The target was a host range protein with the sequence: MITVNRCTERASAIVWTVEYLGLPEGFTTLSEYADYVDELMDDAGYEEFYFKTAEGYPVAYVALCISNDIHHKGDILDITNIVLKPRTGFAPWVWRWVYAEATRRGCQWVSRCEHEHDGSIRNVFKRV

The starting design was a 64-residue minibinder: MDFGFLKDMSDEEKFNYLKEFLEENGSKMSKRELIELFDEAMKVLSPKERQQFLGLIFDELFRR

The two are predicted to dock like this:
Amino acid sequence: MITVNRCTERASAIVWTVEYLGLPEGFTTLSEYADYVDELMDDAGYEEFYFKTAEGYPVAYVALCISNDIHHKGDILDITNIVLKPRTGFAPWVWRWVYAEATRRGCQWVSRCEHEHDGSIRNVFKRV
Amino acid sequence: MDFGFLKDMSDEEKFNYLKEFLEENGSKMSKRELIELFDEAMKVLSPKERQQFLGLIFDELFRR
């Protein structure tokens, strides 16, 4: 059974991201990255969630907001950041929750960024 | 904090020292101090040990 809780501290998610993915290009220290993420996320008004097992172990972190753009009719549930613990099998459950949340909020779309092999970023939009 | 004195130790000795430091002091350290501890540890640890130590930092942060 997975529980979803509003995030009250982001430091764990930041460290977890770096543990799993490494420091993003251009950052030399964890402190530098943490400061950058905190400044952006604190100003942006994202909603942040931890996904935990019944035992309390984290399996995912999701940051999201509602957005709009001229290329998509209706509200977009924008998945701004998502970290999935690898090899746990919970990714489908997390994505089902995301689409259920989009439906509950009346969004027409779910969007996320996919990082391409060549370093480019592709925005993916899926109809709810 | 500065762990430069560890440079002459073996990789195992460096890691064990930092692990014991975290075990003894970690519950008293702020989130900022734990992040800074990793930055200082990174200066002396190998990439493999950095990864292992970052996991210990995560565990300490998540406990809160």

The site centred on two helical stretches of the target, one bearing A11, S12, V15, W16, V18 and E19, the other L30, S31, A34 and D35. Target Y50, K52 and P58 lay at one edge. Binder helix 2 mainly faced the second stretch, and helix 3 the first.

All structures and binding changes here were computed by a model, not measured. Each mutant was compared with the baseline, the best design up to that point. Mutations always refer to the binder.

## Mutant 1: F62W

In helix 3, F62 lay against target K52 and P58, and its backbone hydrogen-bonded to target S12. For F62W, the model expected binding to rise sharply. Tryptophan kept the K52 and P58 contacts, packed against target S12 and Y50, and traded the old hydrogen bond for one to the backbone of target G56, while binder K31 left target A11. The larger ring, with its NH donor, probably suited this partly polar edge. This mutant became the baseline.

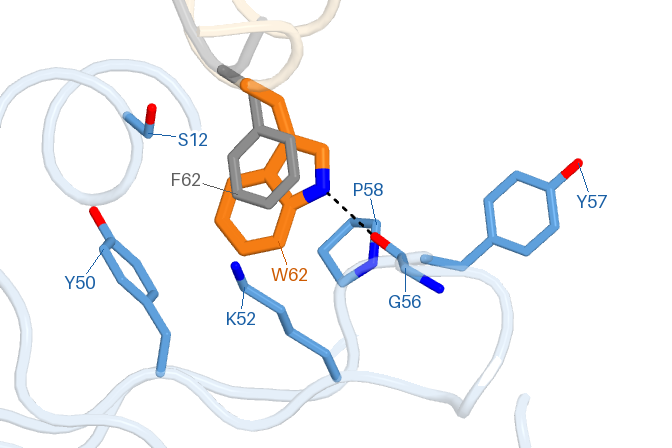
F62W beside target S12, Y50, K52, G56, Y57 and P58, with the old side chain gray, the new one orange and target residues blue. Here and below, any dashes link polar atoms that lie close in one sampled model; the discussion ignores those that don't recur across predictions.

## Mutant 2: F38I/D39S/F58I

In helix 2, F38 touched target L30, while D39 hydrogen-bonded to target L30 and S31. F58, in helix 3, contacted target S12, W16 and P58. The predicted binding change for F38I/D39S/F58I was a large decrease. The model could not place the binder reliably. Removing two rings and a carboxylate may have cost both helices their grip.

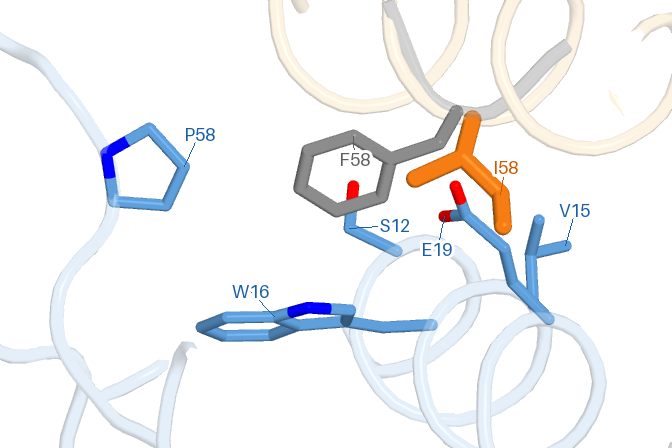
F58I overlaid on the earlier pose, with target S12, V15, W16, E19 and P58.

## Mutant 3: Q51R

Q51, in helix 3, rested on target E19 and hydrogen-bonded to its backbone. Under Q51R, the interface was predicted to become much weaker. No dependable pose emerged. Arginine might seem a natural partner for glutamate, but opposite charges did not suffice in this background.

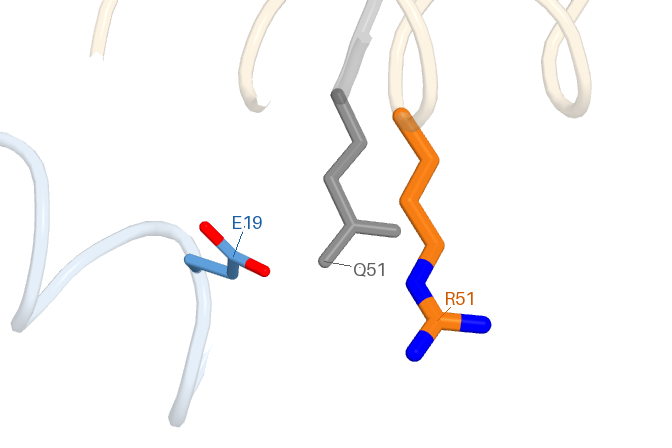
Q51R beside target E19.

## Mutant 4: F38Y/F58L/W62V

These mutations replaced the rings touching target L30 (F38), W16 and P58 (F58), and Y50 and K52 (W62). For F38Y/F58L/W62V, the model expected binding to fall steeply. Y38 still met target L30, but L58 lost target P58, and V62 reached only target G56 and Y57, without a hydrogen bond. A new salt bridge from binder K31 to target E9 apparently could not offset the reduced aromatic packing.

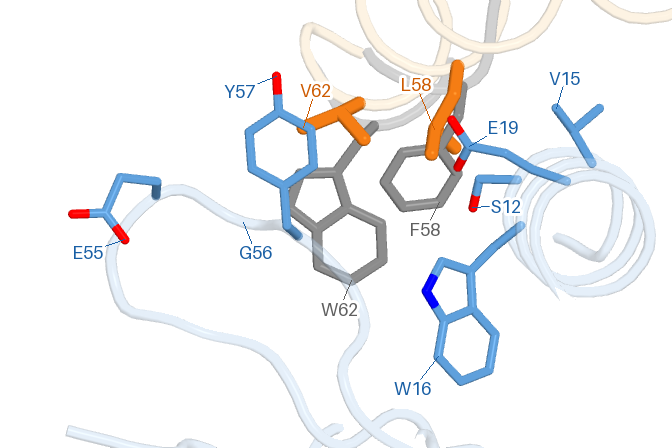
F58L and W62V among target S12, V15, W16, E19, E55, G56 and Y57.

## Mutant 5: E36K/F38N/D39F

In helix 2, E36 grazed target S31, F38 covered target L30, and D39 hydrogen-bonded to both. The computed change in binding for E36K/F38N/D39F was a large drop. The binder's placement was uncertain. Polar and nonpolar roles had been reversed at 38 and 39, plausibly mismatching both, though the charge reversal could also have contributed.

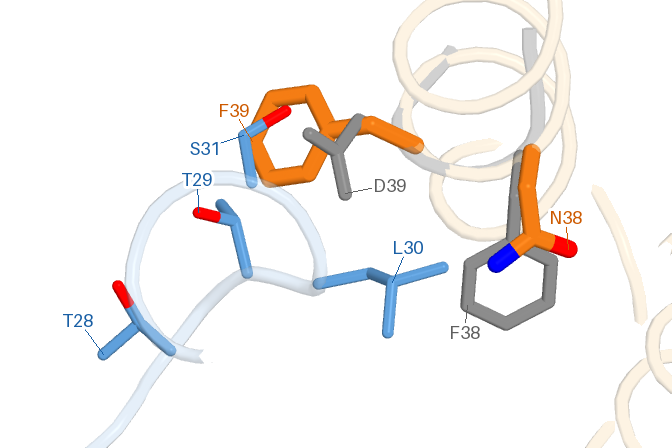
D39F and F38N overlaid on the earlier pose, with target T28, T29, L30 and S31.

## Mutant 6: Q51D/F58W/L61I

Along helix 3, Q51 met target E19, F58 met target W16, and L61 packed against target A11, S12 and V15. Under Q51D/F58W/L61I, the modelled interface became far weaker. No pose could be trusted. Repulsion from target E19, crowding at 58 and branching at 61 were all possible causes.

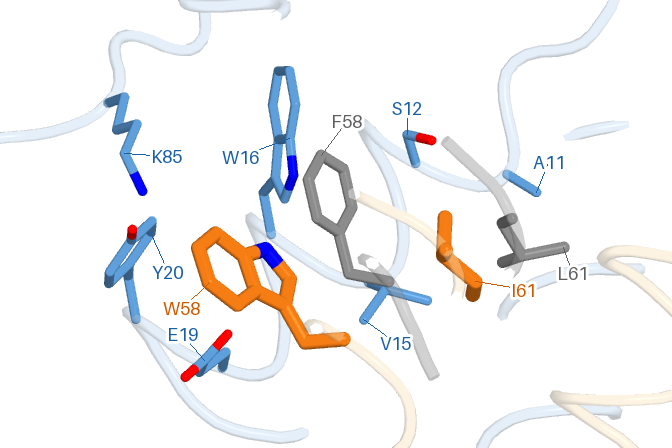
F58W and L61I with target A11, S12, V15, W16, E19, Y20 and K85.

## Mutant 7: D2S/I35Y/Q51R

D2, in a loop, had no lasting target contact. I35, in helix 2, touched target L30 and S31, and Q51 hydrogen-bonded to target E19. For D2S/I35Y/Q51R, the model expected binding to rise. Y35 kept the isoleucine's contacts and added target A11 and A34, bridging the two helical stretches. S2 stayed clear of the target, R51 only brushed target E19, and binder K31 shifted from target E9 to A11.

Tyrosine was the likeliest contributor, especially as Q51R alone had fared poorly, but I35Y was never tested by itself. All three mutations joined F62W in the baseline.

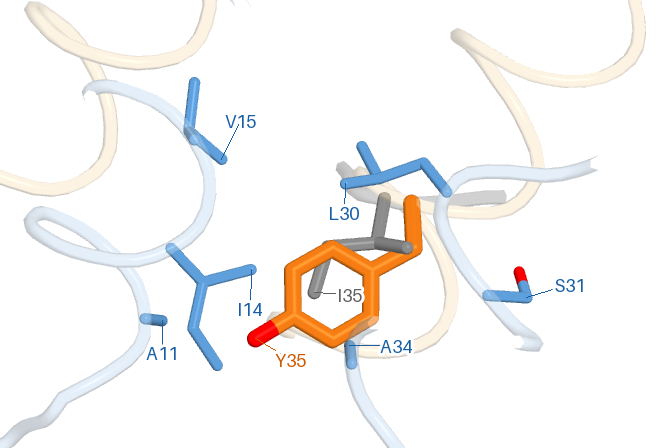
I35Y among target A11, I14, V15, L30, S31 and A34.

## Mutant 8: D39A

D39 packed against target T29 and L30 and hydrogen-bonded to S31 and to the backbone of L30 and S31. The predicted binding change for D39A was a large decrease. The model no longer settled on a pose. A carboxylate can accept bonds from exposed backbone NH groups near the start of a helix, and a methyl group cannot, so this single mutation probably removed an anchor.

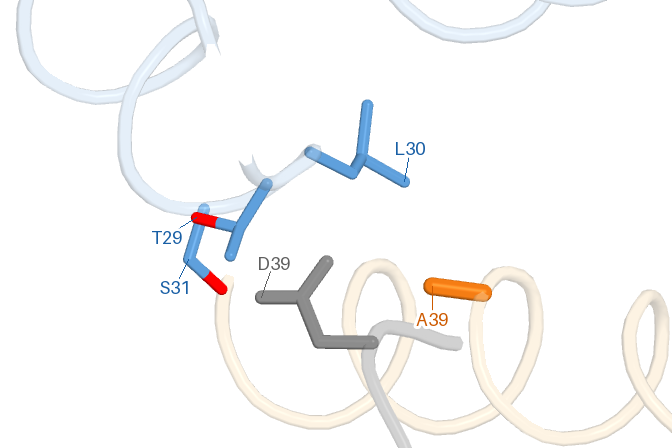
D39A beside target T29, L30 and S31.

## Mutant 9: R32K/F38R/L54Q

R32, in helix 2, formed a salt bridge with target D35, and F38 touched target L30. L54, in helix 3, lay on target V15, V18 and E19. Under R32K/F38R/L54Q, the interface was expected to weaken greatly. The complex could not be modelled with confidence. Polar groups facing leucine and valine may have given up water without gaining partners.

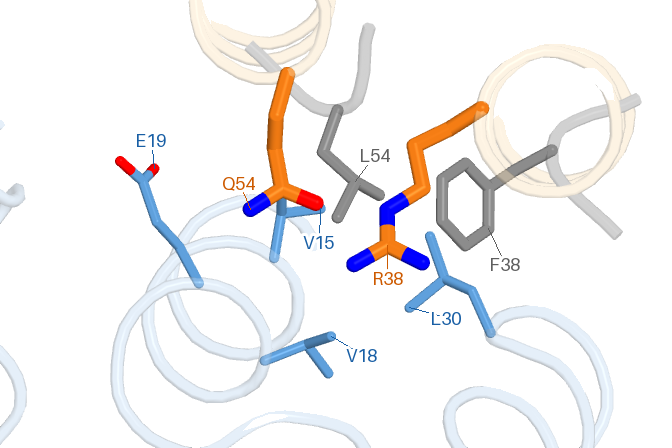
L54Q and F38R with target V15, V18, E19 and L30.

## Mutant 10: F53L

F53, in helix 3, made no consistent contact with the target. For F53L, the model expected binding to hold roughly steady. Leucine made none either, which probably explained the tolerance. The baseline kept F53.

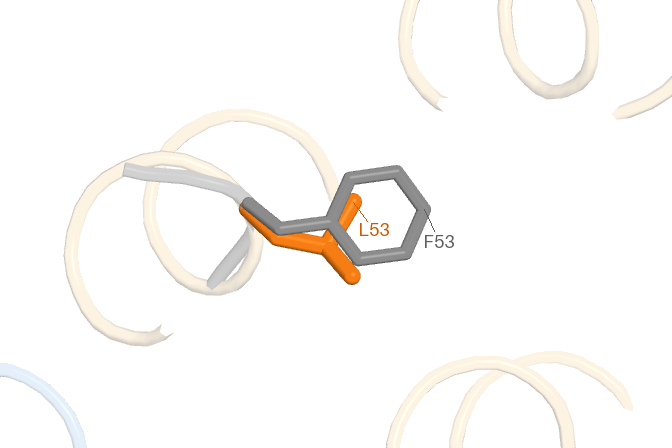
F53L, with no target residue near enough to be drawn.

## Mutant 11: F38Y/G55K/W62R

F38 contacted target L30, G55 in helix 3 skimmed target E19, and W62 sat against target S12, Y50, K52 and P58. The computed change in binding for F38Y/G55K/W62R was a steep decline. No reliable pose was found. Arginine may have removed ring packing while bringing positive charge near target K52, although its effect was not isolated.

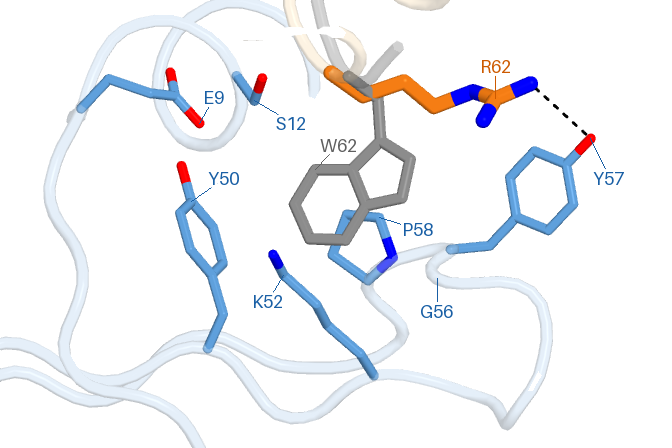
W62R among target E9, S12, Y50, K52, G56, Y57 and P58.

## Mutant 12: G55S

G55 made only glancing contact with target E19. Under G55S, the interface was predicted to become neither stronger nor weaker. Serine stayed just as marginal, suggesting room for a small side chain but little to gain. The baseline kept glycine.

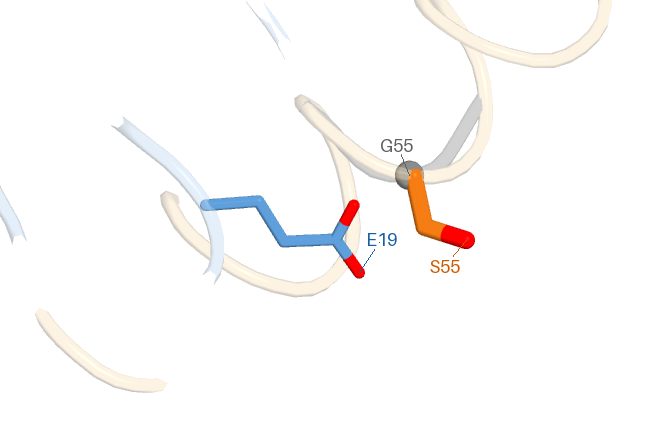
G55S beside target E19.

## Mutant 13: L61M

L61 nestled against target A11, S12 and V15. For L61M, the model expected binding to fall. Methionine touched the same residues, and binder R51 even gained a hydrogen bond to the backbone of target E19. The contacts thus left the decline unexplained; perhaps the more flexible chain fitted less snugly.

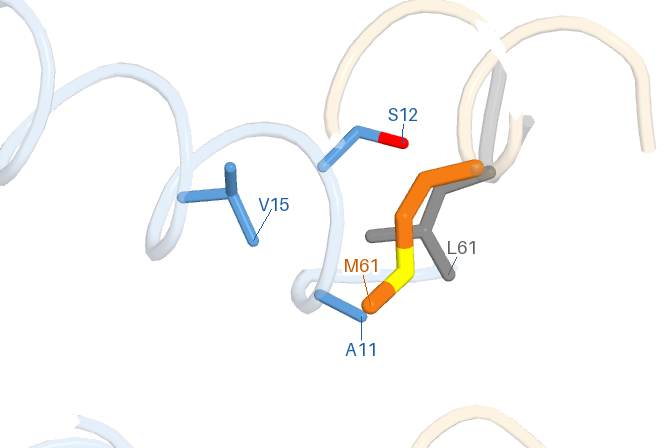
L61M beside target A11, S12 and V15.

## Mutant 14: Y35W

Y35 spanned target A11, L30, S31 and A34. The predicted binding change for Y35W was a large decrease. The binder's position became uncertain. The double ring was possibly too wide for the space between the target helices.

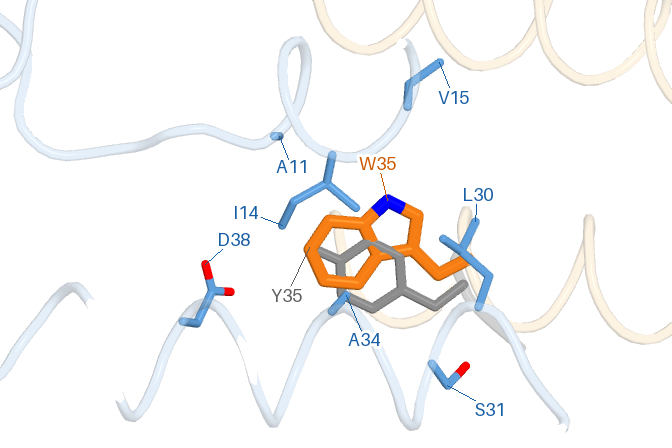
Y35W among target A11, I14, V15, L30, S31, A34 and D38.

## Mutant 15: Y35L

Leucine was next substituted for the tyrosine linking target A11 with L30, S31 and A34. Under Y35L, the modelled interface became much weaker. Leucine retained only target L30. With the tryptophan result, this suggested that the site needed tyrosine's reach and shape, not simply a hydrophobic group.

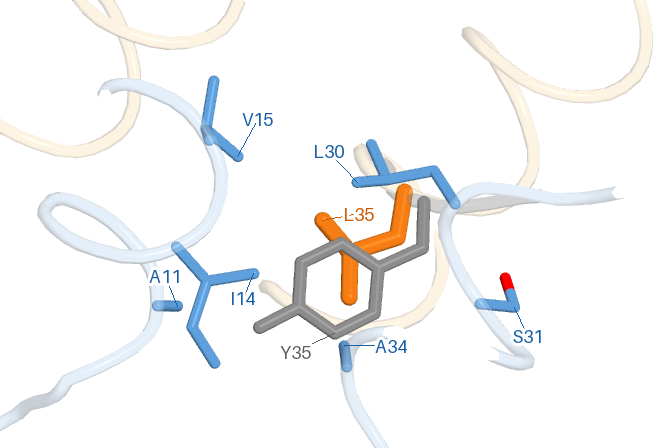
Y35L among target A11, I14, V15, L30, S31 and A34.

## Mutant 16: I57W

I57, in helix 3, packed against target V15. For I57W, the model expected binding to fall sharply. It gave no credible pose. This position probably lacked room for so bulky a ring.

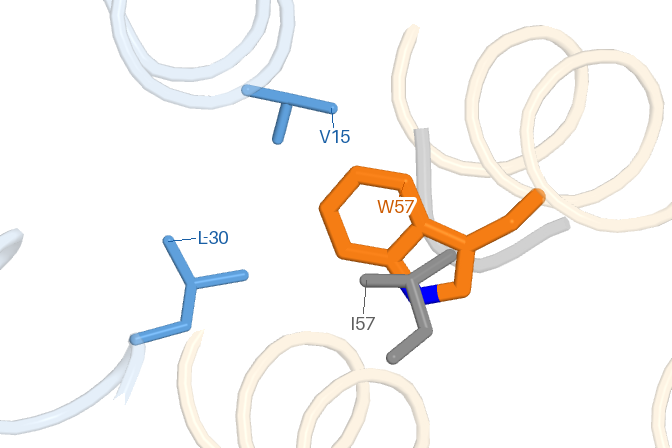
I57W beside target V15 and L30.

## Mutant 17: R32K/M42K/W62I

R32 paired with target D35, M42 in helix 2 lightly touched target L23, T28 and T29, and W62 packed around target Y50 and P58. The computed change in binding for R32K/M42K/W62I was a large drop. K32 preserved the salt bridge, K42 hydrogen-bonded to the backbone of target T28, and binder K31 paired with target D38. I62, however, touched only target Y50. As in mutant 4, new polar contacts seemingly failed to replace the lost ring.

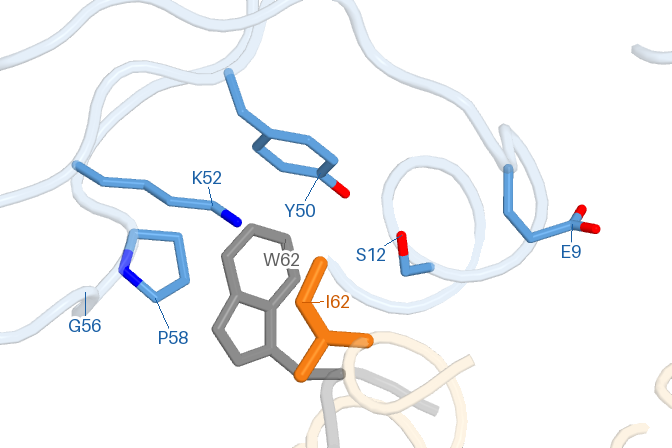
W62I among target E9, S12, Y50, K52, G56 and P58.

## Mutant 18: E36D/F38Y/L61A

E36 bordered target S31, F38 lay on target L30, and L61 covered target A11, S12 and V15. Under E36D/F38Y/L61A, the interface was predicted to weaken markedly. D36 gained a hydrogen bond to target S31 and Y38 kept target L30, but A61 scarcely reached target S12. Lost packing at 61 was a likely cause, though F38Y, seen only in combinations that fared poorly, could not be excluded.

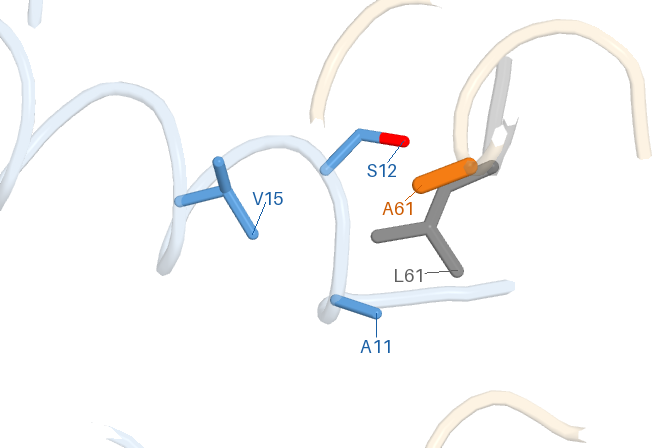
L61A beside target A11, S12 and V15.

## Mutant 19: R51Y

R51 only brushed target E19. For R51Y, the model expected binding to fall steeply. Tyrosine made fuller contact with that glutamate, so lost packing was not the explanation. Losing a positive charge may have mattered, but arginine had itself fared poorly in mutant 3, and the position's preference remained unclear.

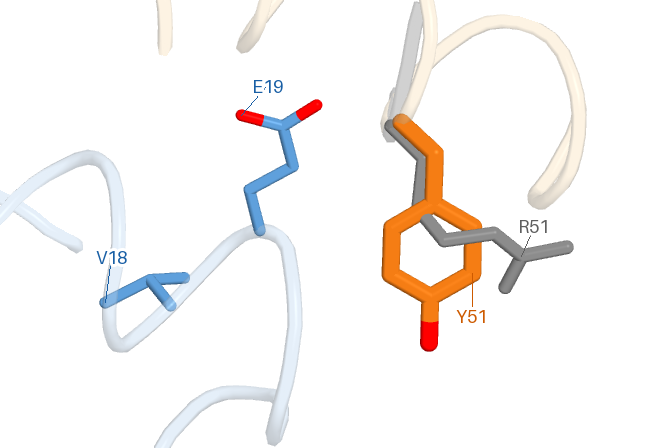
R51Y beside target V18 and E19.

## What the predictions favored

The best design was mutant 7, carrying D2S/I35Y/Q51R/F62W. Its interface was modelled confidently, and its predicted binding far exceeded that of the starting design. Its sequence was: MSFGFLKDMSDEEKFNYLKEFLEENGSKMSKRELYELFDEAMKVLSPKERRQFLGLIFDELWRR

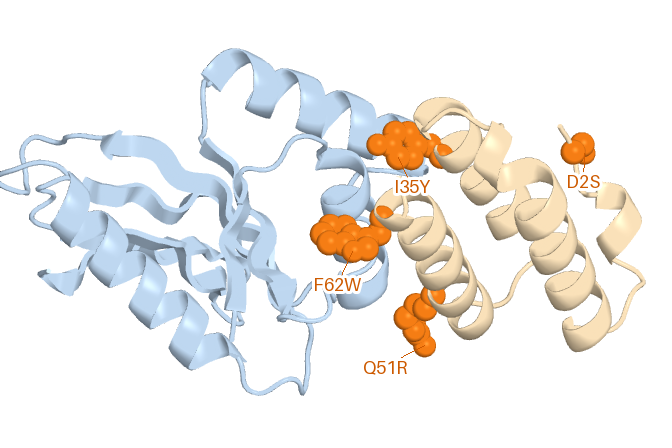
The final complex, with the target pale blue, the binder pale orange and side chains that differ from the start as orange spheres.

The predictions favored two fitted aromatic residues on the binder: tryptophan at 62, packing against target S12, Y50, K52 and P58 and hydrogen-bonding to G56, and tyrosine at 35, bridging the target helices. They also favored aspartate at 39 to hydrogen-bond with target L30 and S31.

Between these anchors, target V15 was best met by leucine at 61 and the compact I57. Binder F38, L54 and F58 completed the nonpolar face, and R32 paired with target D35, although these four were changed only in combinations. Positions 53 and 55 tolerated conservative changes, whereas 51 was sensitive despite its slight contact.

The predictions argued against oversized rings at 35 or 57, smaller side chains at 35 or 62, removing the carboxylate at 39, and trading close packing for extra polar contacts at the rim.